Scientist: The starting design is an antibody Fv directed at a DUF2513 domain-containing protein.

Target: MENFDFHNTKQPVLSSQFLSASHRSLFFQRLNDLTSYQQISPEYQAVLFILTSDDELYEKMGPYFSSDGFRSSDLFNETDFSGGYATIARAAADLFGQDYDTSLSGLVSSLDHDLFHTFLQALIIRKYGVNG

Starting design: VH: QVQLVQSGAEVKKPGASVKVSCKASGYTFTDYSMHWVRQAPGQGLEWMGYINLYLGYKNYHQNFKDRVTMTRDTSISTAYMELSRLRSDDTAVYYCARNGSIEEYYFLGSPWGQGTTVTVSS VL: DIVMSQSPSSLSASVGDRVTITCKSSQSILHPLLGKNALAWYQQKPGKSPKLLIYWASNRASGVPDRFSGSGSGTDFTLTISSLQPEDFATYYCQQSLGQYTFGQGTKLEIK

How does it sit?

Colleague: All structures and binding outcomes here are computed, and none has been measured. I number each chain sequentially, with HC and LC for the antibody's heavy and light chains.

The antibody lies along a helical stretch of the target. HC Thr30 and Asp31 hydrogen-bond to target Ser22, and HC Ser33 and Asn52 to target Gln29. The second HC loop covers target Leu26 and reaches Asp33, while the third HC loop and first LC loop meet around target Phe28.

Scientist: What happens with HC Leu55 to Met and HC Tyr57 to Arg?

Colleague: HC Leu55 rests against target Leu26, Asp55 and Tyr58. HC Tyr57 lies on target Leu26 and Arg30 and hydrogen-bonds to Asp33. Computed binding drops sharply, and the antibody can no longer be placed reliably. Arginine may be repelled by target Arg30, though either substitution could be responsible.

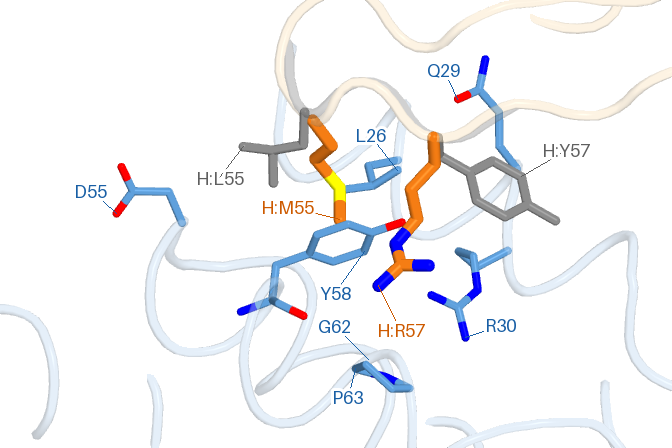
HC Leu55 to Met and Tyr57 to Arg, overlaid on the earlier pose, with old side chains gray, new ones orange, and target residues including Leu26 and Arg30 blue. Dashes in these pictures mark polar contacts in a single prediction; the discussion ignores those that don't recur across predictions.

Scientist: And HC Ser33 to Ala with HC Leu55 to Gly?

Colleague: The serine bonds to target Gln29, and the leucine covers the patch around target Leu26. Computed binding is about level, so the starting design remains the baseline. Both smaller residues only graze the target, while the LC Gly99 backbone gains a hydrogen bond to target Asn32. Either the lost contacts matter little here or that gain offsets them.

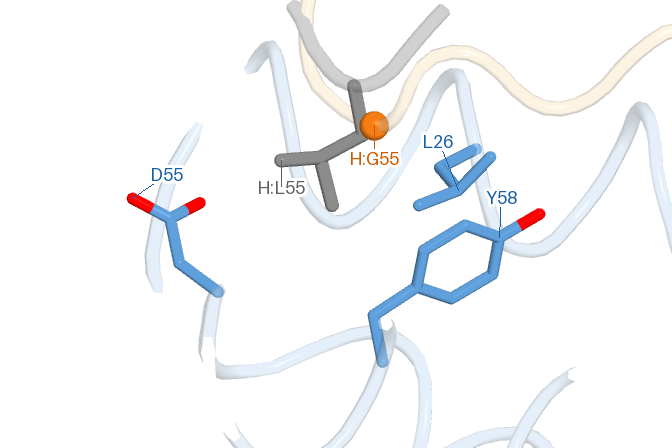
HC Leu55 to Gly beside target Leu26, Asp55 and Tyr58.

Scientist: How about HC Ser33 to Val with HC Tyr105 to His?

Colleague: Alongside the serine's bond to target Gln29, this involves the tyrosine's contact with target Arg24 and Phe28. The design is a far poorer predicted binder, with no dependable placement. Branched valine may fit badly, or the smaller, more polar histidine may cover the helix less well.

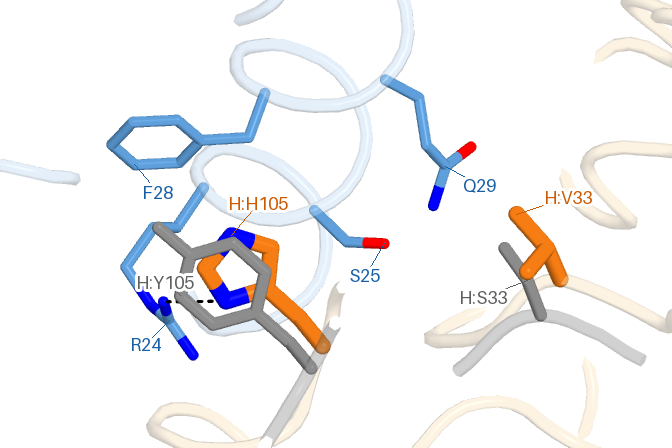
HC Ser33 to Val and Tyr105 to His near target Arg24, Phe28 and Gln29.

Scientist: What does HC Asn52 to Val do alone?

Colleague: The asparagine touches target Leu26 and hydrogen-bonds to Gln29. Computed binding goes up, and this becomes the baseline. Valine nestles against both residues. HC Tyr50 gains hydrogen bonds to target Gln29, and the HC Asp31 backbone bonds to target Ser25, although contacts with target Arg24 and Leu31 are lost. A nonpolar side chain probably suits target Leu26, while neighbours satisfy the glutamine's polar end.

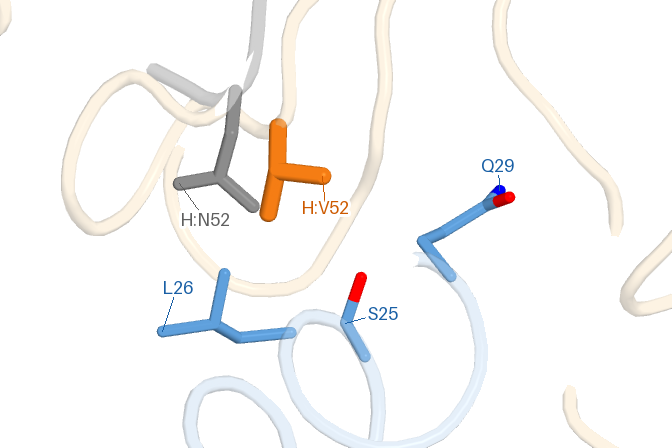
HC Asn52 to Val with target Ser25, Leu26 and Gln29.

Scientist: From there, what about HC Ser33 to Ala with HC Asn99 to Asp?

Colleague: The serine still bonds to target Gln29, which the asparagine only brushes. This pair lowers computed binding. The aspartate and the HC Tyr105 backbone both bond to target Gln29, but alanine hardly reaches it, and HC Asp31 and Tyr105 lose their bonds to target Ser25. That trade seems unfavourable, and partly burying a charge may add to the cost.

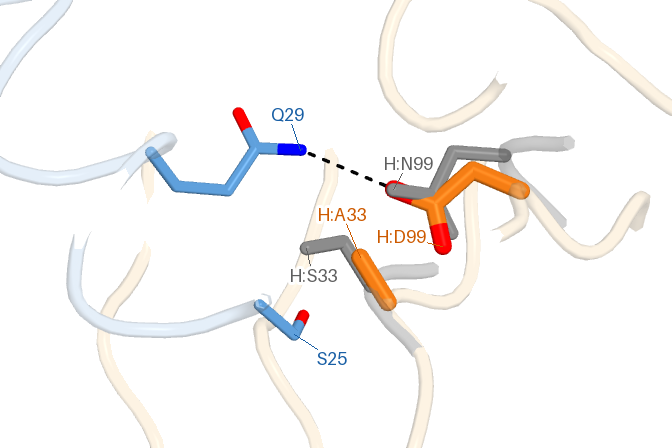
HC Ser33 to Ala and Asn99 to Asp near target Ser25 and Gln29.

Scientist: And LC Leu33 to Ser?

Colleague: In the baseline, that leucine sits against target Ile40 and Val130. Computed binding falls steeply. Serine makes only glancing contact with target Gln39 and Ile40, and is probably too short and polar for this hydrophobic patch.

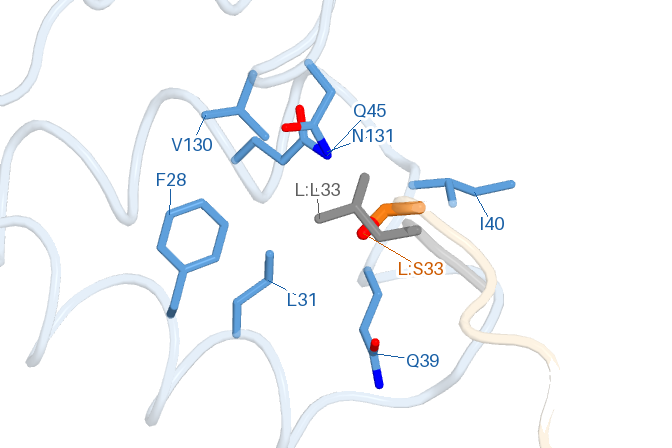
LC Leu33 to Ser among target Phe28, Gln39, Ile40 and Val130.

Scientist: What comes of HC Met34 to Ile with HC Leu53 to Pro?

Colleague: Neither original residue keeps up any contact with the target. The design is a better predicted binder, and both substitutions join the baseline. The new residues make no lasting contact either. Nearby, HC Thr30 and Asp31 add hydrogen bonds to target Ser22, and HC Ser33 settles against target Gln29. Bonds from HC Tyr54 to target Asp55 and HC Tyr105 to target Ser25 disappear. The effect looks indirect, perhaps through proline restricting the loop or isoleucine adjusting the packing beneath it.

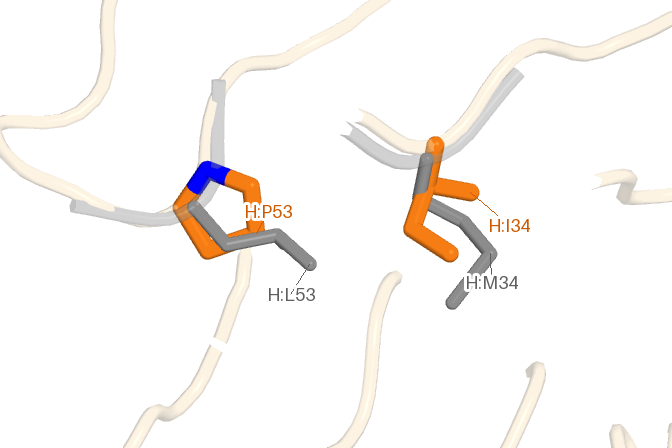
HC Met34 to Ile and Leu53 to Pro, with no target residue near enough to show.

Scientist: How does HC Tyr54 to Glu with HC Tyr57 to Lys fare?

Colleague: HC Tyr54 covers target Ser22, His23 and Leu26. HC Tyr57 spans target Leu26, Arg30 and Asp33, bonding to the aspartate. Computed binding goes down a long way. The antibody shifts, the glutamate finds no stable partner, and the lysine lies against the similarly charged target Arg30. Some contacts form elsewhere, but HC Thr30 loses its bonds to target Ser22. Lost aromatic cover and charge repulsion probably both contribute.

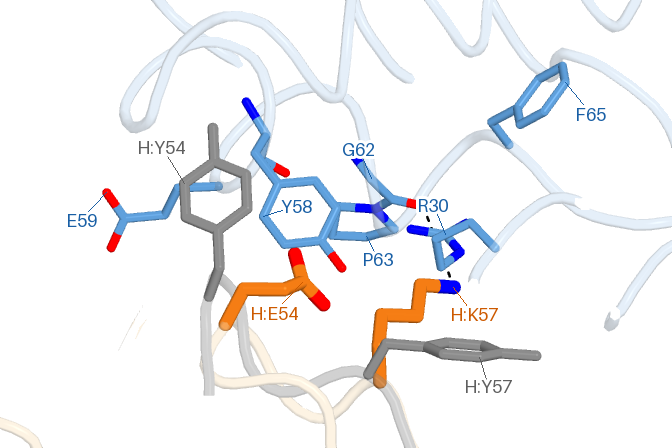
HC Tyr54 to Glu and Tyr57 to Lys near target Arg30 and Tyr58, with the old binder overlaid on the new pose.

Scientist: What about HC Tyr57 to Leu with LC Leu33 to His?

Colleague: The tyrosine has those same contacts. LC Leu33 touches target Ile40, Val130 and Asn131, and its backbone bonds to that asparagine. The result is a much poorer predicted binder whose position is uncertain. Leucine cannot supply the tyrosine's hydrogen bond, and histidine may be too polar for the LC site, but their effects cannot be separated.

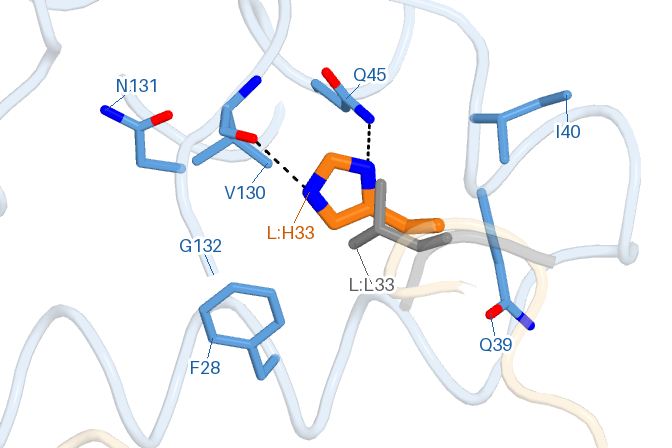
LC Leu33 to His near target Ile40, Val130 and Asn131.

Scientist: And HC Tyr105 to Phe with HC Tyr106 to Phe?

Colleague: Both tyrosines touch target Phe28. HC Tyr105 also bonds to target Arg24 and, through its backbone, Gln29. HC Tyr106 bonds to the target Phe28 backbone and touches Asn32. Computed binding is essentially unchanged, and the baseline keeps its tyrosines. Those hydrogen bonds go, but HC Phe105 lies on target Ser25, Phe28 and Gln29, and HC Phe106 on target Phe28 and Asn32. The rings appear to matter more than the hydroxyls.

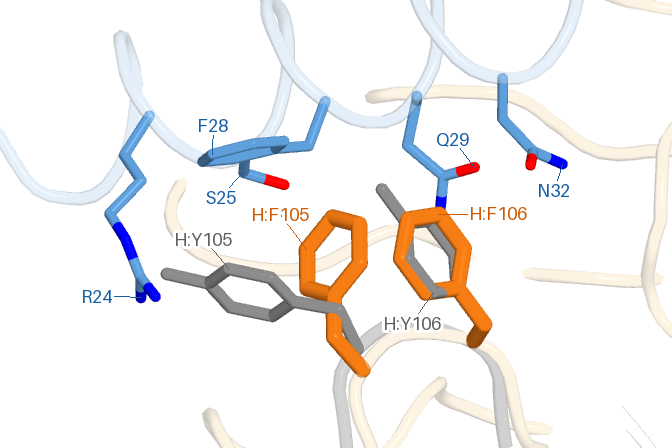
HC Tyr105 to Phe and Tyr106 to Phe along target Arg24, Phe28 and Asn32.

Scientist: What follows from HC Tyr57 to Glu with LC Pro32 to Asn?

Colleague: The tyrosine lies across target Leu26, Arg30 and Asp33, and the proline meets target Ser36 and Gln39. Computed binding falls heavily, leaving no trustworthy arrangement to inspect. Glutamate may be repelled by target Asp33, and losing proline may loosen the LC loop.

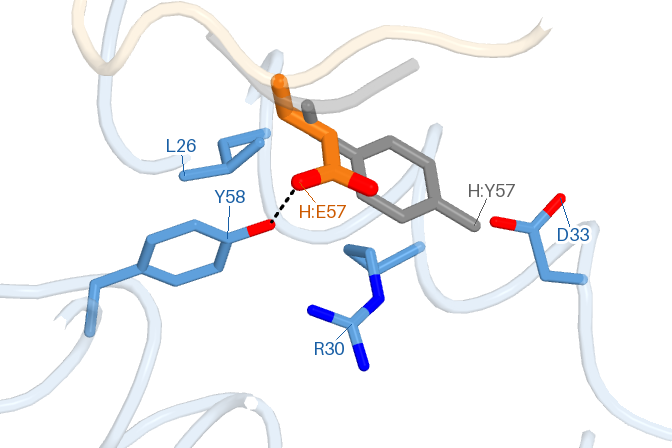
HC Tyr57 to Glu beside target Leu26, Arg30 and Asp33.

Scientist: How about HC Gly100 to Thr with LC Leu34 to Phe?

Colleague: Neither residue consistently touches the target in the current baseline. Computed binding rises, and both substitutions are carried forward. The phenylalanine meets target Phe28, and LC Leu33 trades target Ile40 for Phe28 too. HC Ile102 gains contact with target Ala21, though the threonine has no steady contact itself. Fuller enclosure of the target's aromatic ring is a plausible reason, but threonine could also help by shaping its loop.

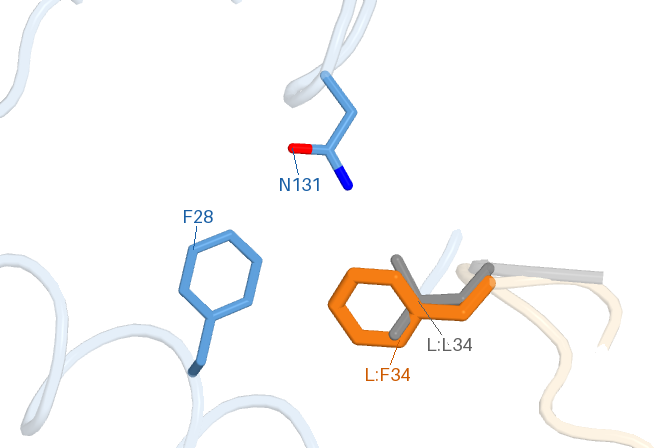
LC Leu34 to Phe with target Phe28 and Asn131.

Scientist: What does HC Ser33 to Thr do?

Colleague: The serine both touches and hydrogen-bonds to target Gln29. Computed binding holds about steady, so serine stays. Threonine preserves both interactions, and HC Tyr50 gains a bond to the same glutamine. There seems to be room for an extra methyl group, with no clear benefit.

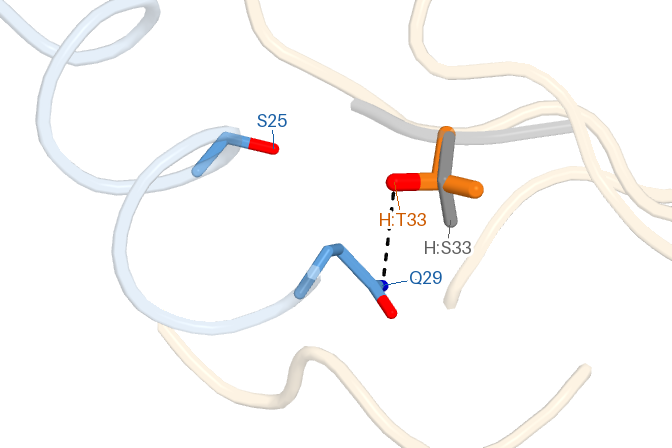
HC Ser33 to Thr beside target Ser25 and Gln29.

Scientist: And HC Ser33 to Tyr?

Colleague: This starts from the same serine contacts with target Gln29, and gives a far poorer predicted binder. Tyrosine lies against target Ser25 and Gln29 and bonds to the Ser25 backbone. However, HC Tyr106 loses its hold on target Phe28, and HC Asn59 its packing against target Asp33. The large ring probably crowds the site and displaces its neighbours.

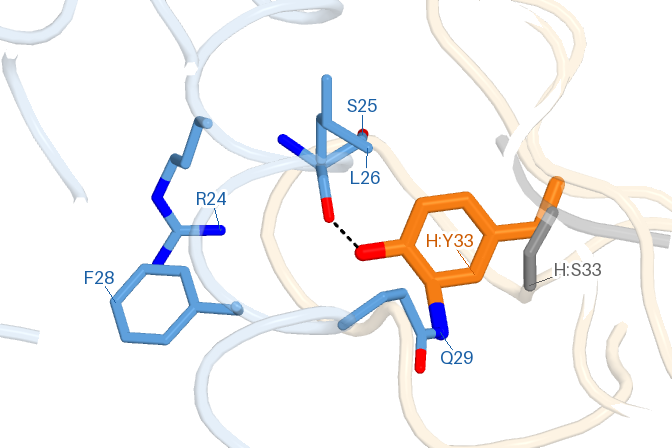
HC Ser33 to Tyr near target Ser25, Phe28 and Gln29.

Scientist: Which design comes out best overall?

Colleague: The one combining HC Met34 to Ile, Asn52 to Val, Leu53 to Pro and Gly100 to Thr with LC Leu34 to Phe. It is a far better predicted binder than the start, and its interface is modelled with confidence.

Final design: VH: QVQLVQSGAEVKKPGASVKVSCKASGYTFTDYSIHWVRQAPGQGLEWMGYIVPYLGYKNYHQNFKDRVTMTRDTSISTAYMELSRLRSDDTAVYYCARNTSIEEYYFLGSPWGQGTTVTVSS VL: DIVMSQSPSSLSASVGDRVTITCKSSQSILHPLFGKNALAWYQQKPGKSPKLLIYWASNRASGVPDRFSGSGSGTDFTLTISSLQPEDFATYYCQQSLGQYTFGQGTKLEIK

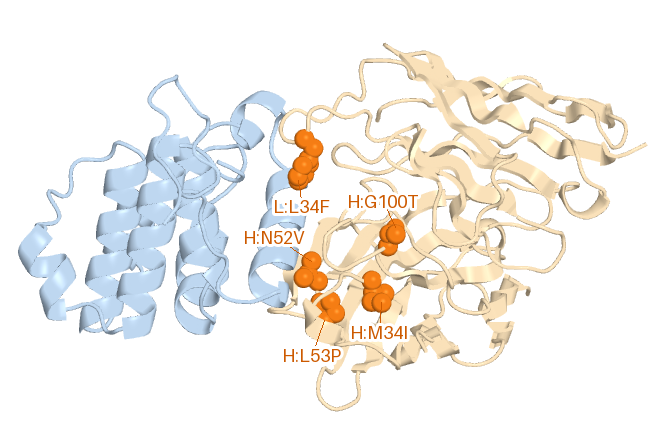
The final complex, with the target pale blue, the binder pale orange, and side chains that differ from the start as orange spheres.

Scientist: So what does this target want from a binder?

Colleague: The predictions favour nonpolar cover over target Leu26 and Phe28, with hydrogen bonds to target Ser22, Gln29, Asn32 and Asp33. Around target Leu26, that means HC Val52 with tyrosines at HC 54 and 57. Around target Phe28, it means aromatic rings at HC 105 and 106, hydroxyls optional, with LC Leu33 and probably LC Phe34. Facing target Gln29, HC 33 is best kept small, as serine or threonine. Loop-supporting residues also seem to count, although HC Ile34, Pro53 and Thr100 each arrive with another substitution.

The clearest things to avoid are a bulky ring at HC 33 and a small polar residue at LC 33. Replacing HC Tyr57 also looks risky, since it lies by both a positive and a negative target side chain and supplies packing and a hydrogen bond. Every design without it is a far poorer predicted binder, though each carries a second substitution.